# Reading a nanobody interface on a CBS domain protein, one mutant at a time

The target is a CBS domain-containing protein from Bacillota, and the sequence here may be just one domain of it. The binder is a nanobody. Nobody has measured any binding here: the structures and the effects alike are a prediction model's output.

Target: MNIAFFLLPKKDVIHLNINSTMRQALERMKYHRYTSVPIIDDDGKYVGVLTEGDLLWKMKNSPELTFMNTQKIPLKDIERHSFNIPVNVDAQMEDLFSYATEQNFVSVVDDNGIFIGIVRRSEIIKYCLNLLNSSHYFPTPKMKDRNSERSLSLT

Starting design: QVQLVESGGGLVQAGGSLRLSCAASGFTVSDNNQGWYRQAPGKEREFVAAILGGSGGAYYADSVKGRFTISRDNAKNTVYLQMNSLKPEDTAVYYCAVKIIIRGPNPTQQIYWGQGTQVTVSS

Co-folded model of the target and the binder:
Amino acid sequence: MNIAFFLLPKKDVIHLNINSTMRQALERMKYHRYTSVPIIDDDGKYVGVLTEGDLLWKMKNSPELTFMNTQKIPLKDIERHSFNIPVNVDAQMEDLFSYATEQNFVSVVDDNGIFIGIVRRSEIIKYCLNLLNSSHYFPTPKMKDRNSERSLSLT
Amino acid sequence: QVQLVESGGGLVQAGGSLRLSCAASGFTVSDNNQGWYRQAPGKEREFVAAILGGSGGAYYADSVKGRFTISRDNAKNTVYLQMNSLKPEDTAVYYCAVKIIIRGPNPTQQIYWGQGTQVTVSS
């Protein structure tokens, strides 16, 4: 099934611009429990992912760096140790199953590399659970109109 | 509160055209993702097309690319599927769907489905 419908659009995703500072990154990440966030450039192209580990290692490896002077550190100067390879929006949800074992989300780009949103691990898992409840894997005695069982959050 | 009402289905000859409509209430179509899905007798429900909230980017299944166009009218809060060059294999019940974002510190998404409209393409 195409991933476009399952996308959390860019406007609803916390992300960073590559031209921001370490302080701006710290402020955005502290309120959202994100261990990692997407980075884009000024043209909206996907650059990569910044993690809390990247920030921690920058602090550890920089003797003069304190939390009081992080505004002086460009995000570009922070070495990134995790790689979050994006998928094209033409991908299928099934193509994301292996990503869900390694990553909290999958970054999605268009044909021009423009960041358009993410698919969260939770959406990939919900999709897998719906497949498992089909007659192909785990046949269940279900009625055609049992929508409340299939969508616990839908009314 | 959330409602999706499909219309525009019917019987059409192969090579013909139909336009499906999905009138939405309880949410804004430009803020959420909408899609069209279809289910033929004895088959699984399959993706046809999606339109993204915000950007309005449109995406299609390979079987319908170049023949079908998804669009929206924000003033009418309605999503459309223009189906051209119809084939007998396009015969199915067509469902409109929306993914609504539930905002919070860890946002989630909810799917709502319409009741479907029958499209029958005669050879």

Numbering is sequential along each chain, so the nanobody numbers don't follow an antibody scheme.

The starting design sits on the first stretch of the target, with target Phe5 at the centre. Binder Tyr37, Ala50, Ala97, Lys99 and Ile111 all rest against that ring. Around it, Leu52 covers target Leu7, Tyr59 lies on target Ala4 and Val89, and Ile101 reaches target Leu8, Pro9 and Asp12. The polar contacts are spread out: Asn33 and Gln109 use their side chains to hydrogen-bond the target's backbone, while Asp31, Lys99 and Arg103 form salt bridges with target Lys11, Glu123 and Asp12. This is the first current lead.

## The CDR1 floor and the end of CDR3

The binding call for Q34W/Q109R/I111Y against the target is a large predicted loss, so the current lead stays. Before the change, Gln34 only grazes target Phe5, Ile111 lies flat on it, and Gln109 holds the backbone of target Leu7 while resting on target Glu123. With all the replacements in, the model finds no placement it trusts. A likely factor is size: Trp and Tyr are both bulkier than what they replace beside Phe5. The mutant can't say which replacement matters most.

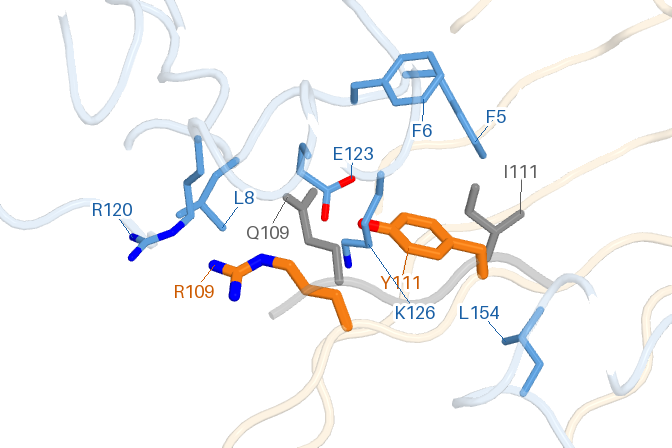
Q109R and I111Y laid onto the earlier design's pose, with old side chains gray, new ones orange and target residues, including Phe5, Leu8, Glu123 and Lys126, in blue. In every panel, a dashed line is a polar contact in that particular model; the discussion ignores those that don't recur across predictions.

When you put Y59I/P107M/Y112F into the binder, predicted affinity for the target falls, again by a lot, and the lead is unchanged. Tyr59 covers target Ala4 and Val89, Pro107 sits on target Leu8, and Tyr112 has no lasting contact. The mutant has no dependable pose to compare. Ile at 59 is still greasy but lacks the aromatic ring, which may cost some coverage; the other replacements could contribute too.

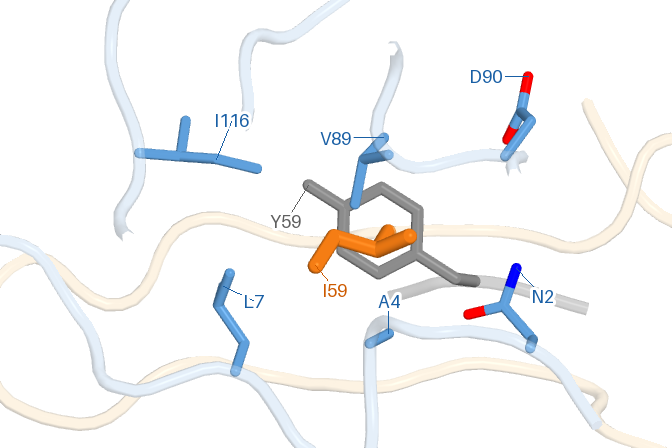
Close-up of Y59I with target residues including Ala4, Leu7, Val89 and Ile116.

Predicted binding of this binder to the target, given Q34S/Y112R, rises, and this mutant becomes the current lead. Ser34 brushes target Phe5 just as Gln34 does. Arg112 now lightly touches target Asp145, where Tyr112 touches nothing steadily. Opposite charges could give a weak attraction there, but so slight a contact is thin evidence for the whole gain.

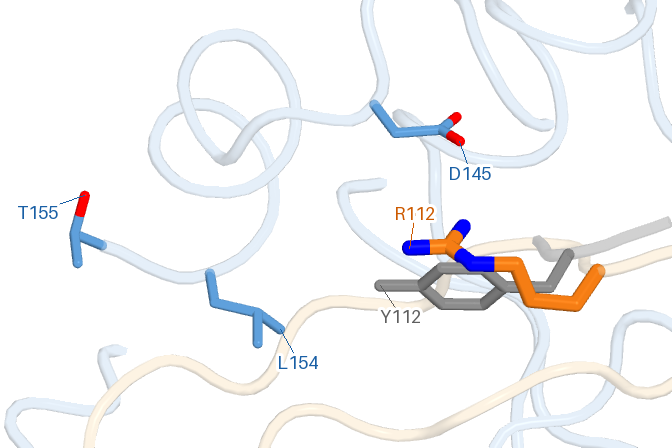
Close-up of Y112R with target residues Asp145, Leu154 and Thr155.

## CDR3 between Phe5 and Glu123

Once S34M/K99R/P105R is introduced, the binder becomes a much weaker binder by prediction, and the current lead is kept. In that lead, Lys99 lies on target Phe5 and Phe6 and pairs with target Glu123, though it also sits near the like-charged target Lys126. Pro105 skims target His32 and Tyr34. The mutant has no reliable pose. Arg keeps the positive charge at 99, so a lost charge there is an unlikely cause; beyond that, the replacements can't be separated.

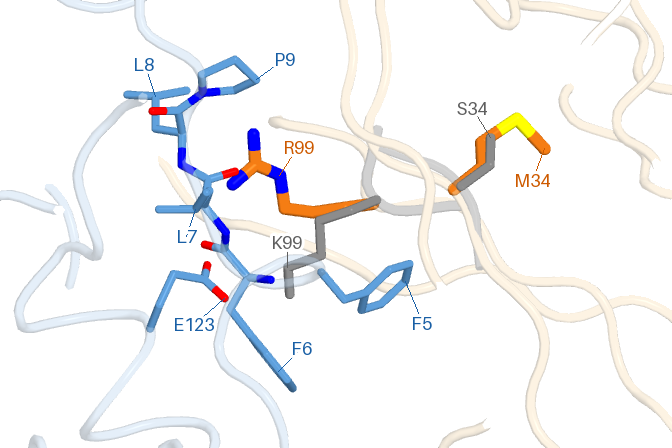
S34M and K99R laid onto the earlier design's pose, with target residues including Phe5, Phe6, Leu7 and Glu123.

When G53A/K99L/I111E is modeled, the complex with the target is destabilized, a plain predicted loss, and the lead stands. Here there is a pose to read. Ala53 grazes target Pro9 and Lys11 just as Gly53 does. Leu99 still covers target Phe5 and Phe6, but the salt bridge with target Glu123 is gone. Glu111 only skims the two Phe residues, where Ile111 rests firmly on Phe5. The probable reason is charge: one replacement removes a useful positive charge and another puts a negative one beside greasy rings.

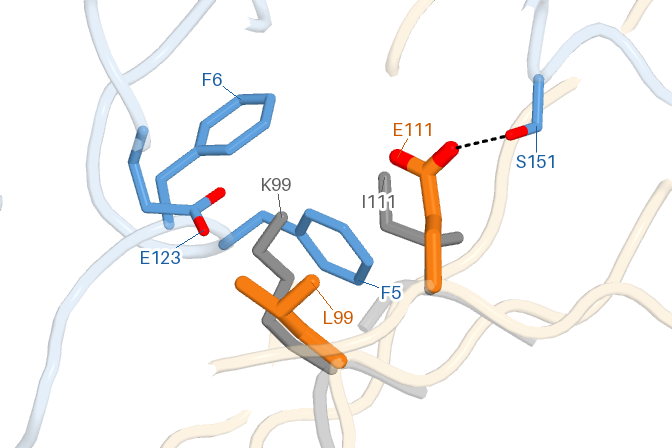
Close-up of K99L and I111E with target residues Phe5, Phe6, Glu123 and Ser151.

The binding call for K99R/N106P/I111T against the target is a predicted gain, and the mutant becomes the current lead. Arg99 keeps the salt bridge with target Glu123 and its place on Phe5, though not the contact with Phe6. Thr111 still rests on Phe5. Pro106 lies against target Arg120, where Asn106 has no steady contact, and the backbone of Asp31 gains a hydrogen bond to target Lys11. Gln109 gives up its contact with Glu123 and its backbone hydrogen bond to Lys126. The new contacts plausibly outweigh those losses, but no single replacement earns the credit.

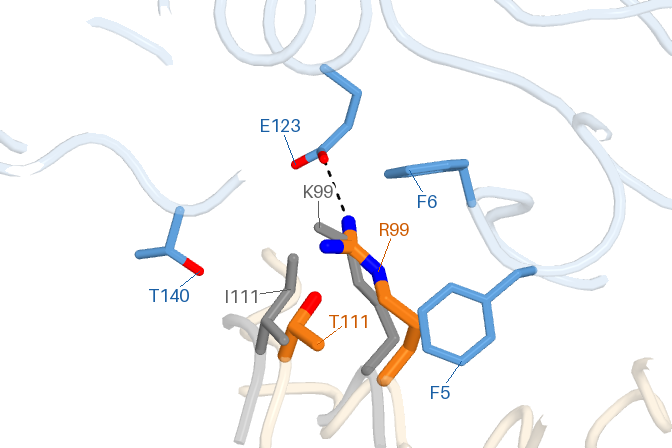
Close-up of K99R and I111T with target residues Phe5, Phe6, Glu123 and Thr140.

When you put S34M/I100L into the binder, predicted affinity for the target rises, and this becomes the current lead. The contacts hardly explain it: Met34 grazes target Phe5 much as Ser34 does, and neither Ile100 nor Leu100 touches the target steadily.

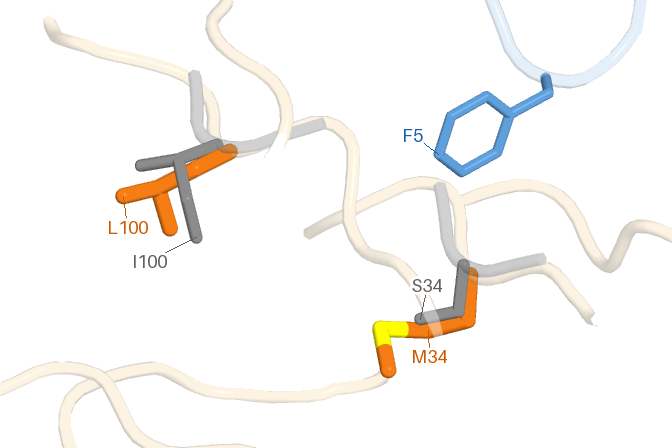
Close-up of S34M and I100L beside target Phe5.

## CDR2 and its neighbors over Phe5 and Leu7

Predicted binding of this binder to the target, given D31E/G53S/R99Y, drops sharply, so the current lead remains. In that lead, the backbone of Asp31 hydrogen-bonds target Lys11, Gly53 brushes target Pro9 and Lys11, and Arg99 covers target Phe5 and Phe6 while pairing with Glu123. No believable pose comes back for the mutant. Tyr can offer an aromatic ring to the Phe residues but not a positive charge to Glu123, which is a reasonable partial explanation.

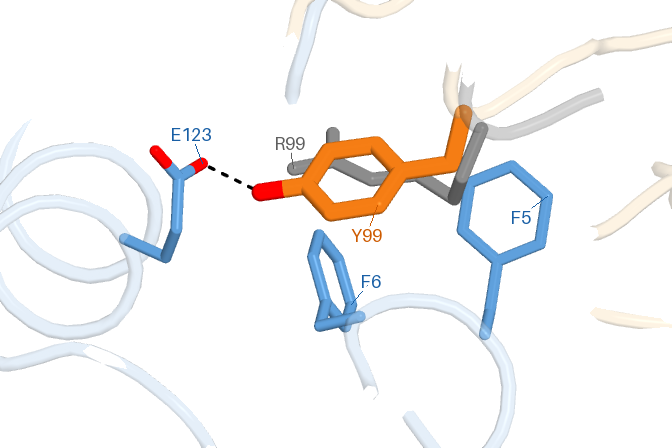
Close-up of R99Y with target residues Phe5, Phe6 and Glu123.

Once L52W/T111I is introduced, the binder becomes a far weaker binder by prediction, and the lead doesn't change. Leu52 nestles against target Leu7 and Ile116, and Thr111 against Phe5. The mutant's pose can't be trusted. Ile111 is what the starting design carries, so the much larger Trp52 is the likelier problem, though the pair is never split.

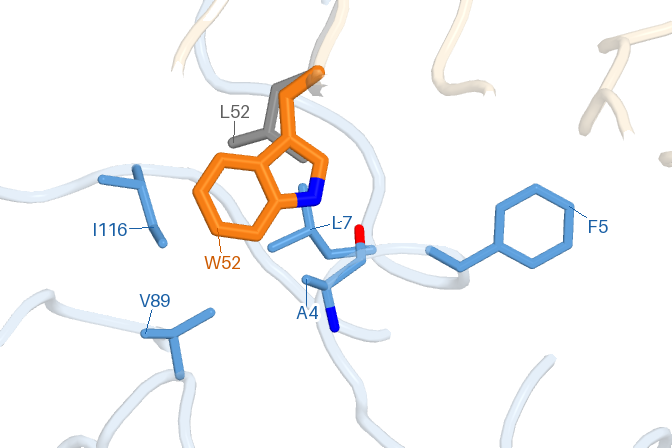
L52W laid onto the earlier design's pose, with target residues Ala4, Phe5, Leu7, Val89 and Ile116.

When G35T/Y59T/Q109T is modeled, the complex with the target is heavily destabilized, as a prediction, and the current lead holds its place. Gly35 skims target Phe5, Tyr59 covers Ala4 and Val89, and the Gln109 side chain hydrogen-bonds the backbone of target Leu7 while resting on Leu8. The model offers no secure pose for the mutant. Thr is smaller than both Tyr and Gln, so lost reach is a fair guess, with the shares unknown.

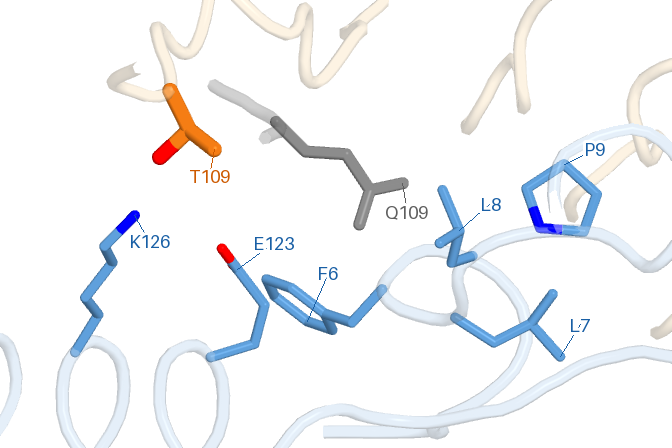
Q109T laid onto the earlier design's pose, with target residues including Leu7, Leu8, Glu123 and Lys126.

## The Lys11 and Asp12 edge, and the core beside it

The binding call for G53Y/P107V against the target is a plain predicted loss, and the lead stays put. Tyr53 does make new contacts, lying on target Pro9 and Asp12 and hydrogen-bonding Asp12. Val107 keeps the backbone hydrogen bond to target Arg120 that Pro107 makes. But the whole pose shifts. Lys65 gains a salt bridge with target Asp90, while Asp62 lands near that same negative charge. Asp31 loses its backbone hydrogen bond to Lys11, Leu52 leaves Ile116, and Ile101 leaves Pro9. Tyr's bulk in place of Gly may be what displaces the binder.

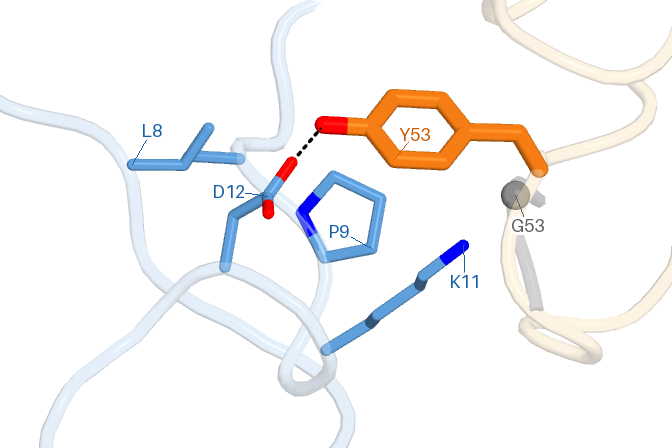
Close-up of G53Y with target residues Leu8, Pro9, Lys11 and Asp12.

When you put G53N/I101V/P107N into the binder, predicted affinity for the target falls a long way, leaving the current lead in place. Asn53 rests on target Pro9 and Lys11 and hydrogen-bonds Asp12. The Asn107 side chain hydrogen-bonds the backbone of Asp12, and its own backbone still bonds Arg120. Against that, Val101 keeps Asp12 but loses Leu8 and Pro9, Asn33 loses its hydrogen bond to the backbone of Phe5, and Ala50 leaves Ala4. Asp31 swaps its backbone hydrogen bond to Lys11 for a salt bridge. The lost greasy contact probably hurts, yet the contacts don't fully account for so large a drop.

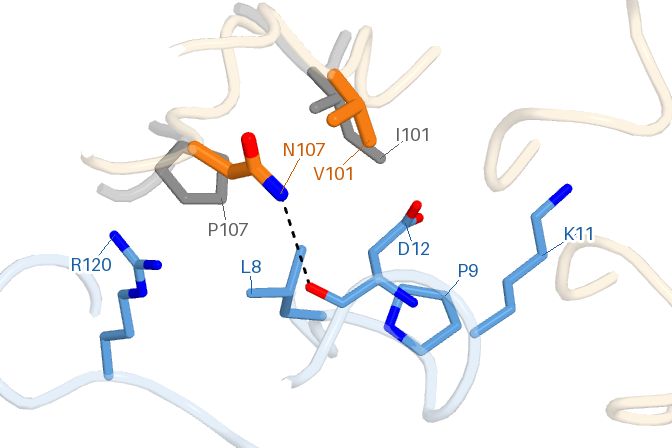
Close-up of I101V and P107N with target residues Leu8, Pro9, Lys11, Asp12 and Arg120.

Predicted binding of this binder to the target, given G35R/V98G, drops heavily, and the lead is retained. Both Gly35 and Val98 only graze target Phe5, and the mutant yields no convincing pose. A large charged Arg in a tight spot beside a greasy ring is the likelier trouble, but V98G is not tested alone.

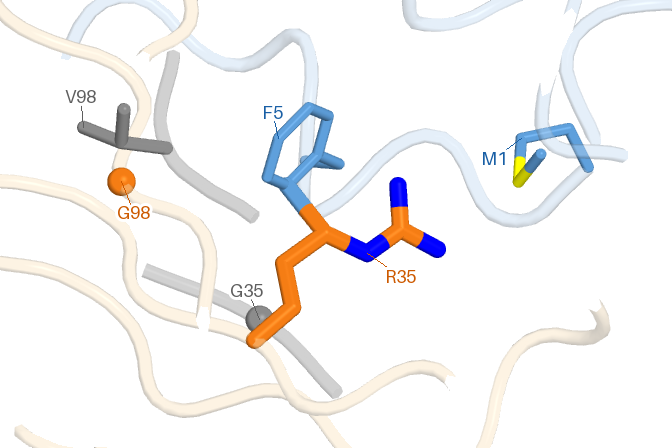
Close-up of G35R and V98G with target residues Met1 and Phe5.

Once R103K/Q110E is introduced, the binder becomes a tighter binder by prediction, and it takes over as the current lead. In the previous lead, Arg103 has no steady contact. Lys103 forms a salt bridge with target Asp12, despite sitting near the like-charged Lys11, and Asn33 now also rests on Pro9. The salt bridge is a sensible reason for the gain. Position 110 touches nothing steadily before or after, so its share is unclear.

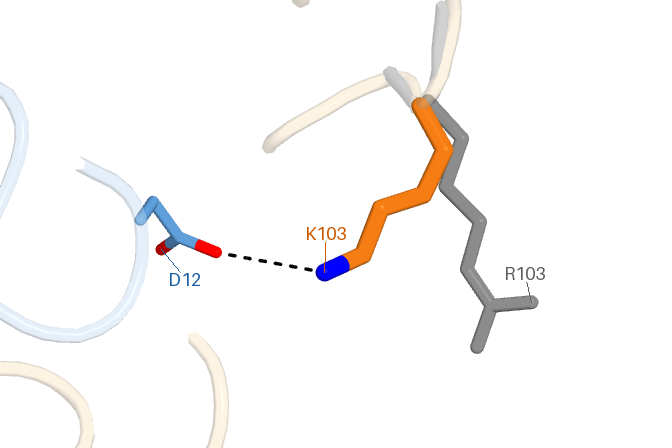
Close-up of R103K with target residue Asp12.

When S30R/I101L is modeled, the complex with the target is essentially unaffected, as a prediction, and the current lead is not replaced. Arg30 grazes target Lys11 just as Ser30 does. Leu101 keeps Asp12 but gives up Leu8 and Pro9, which would suggest a loss; the contacts don't show what offsets it.

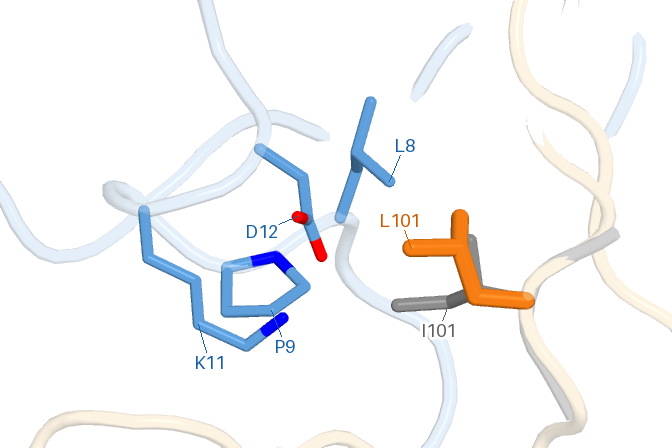
Close-up of I101L with target residues Leu8, Pro9, Lys11 and Asp12.

## What this target wants from a binder

The best design overall is the R103K/Q110E mutant, with a large predicted gain over the starting design.

Final design: QVQLVESGGGLVQAGGSLRLSCAASGFTVSDNNMGWYRQAPGKEREFVAAILGGSGGAYYADSVKGRFTISRDNAKNTVYLQMNSLKPEDTAVYYCAVRLIIKGPPPTQETRWGQGTQVTVSS

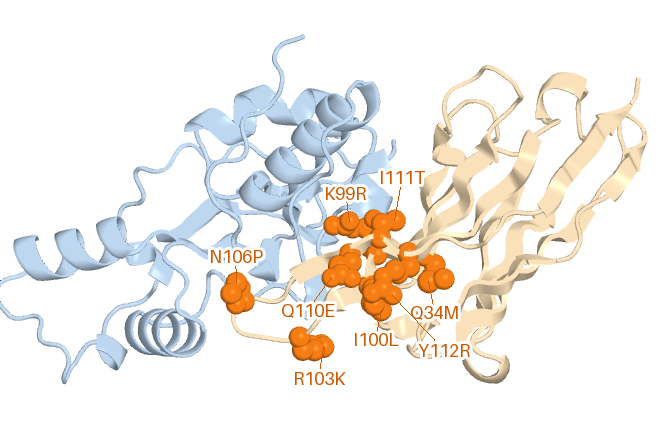
The whole final complex, target pale blue and binder pale orange, with the side chains that differ from the start shown as orange spheres.

The predictions favor a snug, mostly greasy cover over target Phe5 and its neighbors, pinned by charges at the rim.

At 99, keep a positive charge that can reach target Glu123. Lys and Arg both appear in leads; Leu and Tyr appear only in mutants that lose. At 103, Lys paired with target Asp12 looks favorable, although it arrives with Q110E.

Near Phe5, keep things compact. Gly35 has no winning substitute, and Thr or Ile serves at 111, while Tyr and Glu there come with losses. Position 34 tolerates Ser and Met.

Keep Leu52 and Tyr59 for greasy coverage, and Gln109 for its grip on the backbone of Leu7. Every substitute tried at these positions sits in a losing mutant, though always with company. The same goes for Gly53 and Pro107, where even added hydrogen bonds don't rescue the prediction. At 101, Ile is a sound default and Leu looks tolerable.

Finally, be wary of P105R. S34M and K99R, its partners in a losing mutant, both turn up later in leads, which makes it a suspect, but not a proven culprit.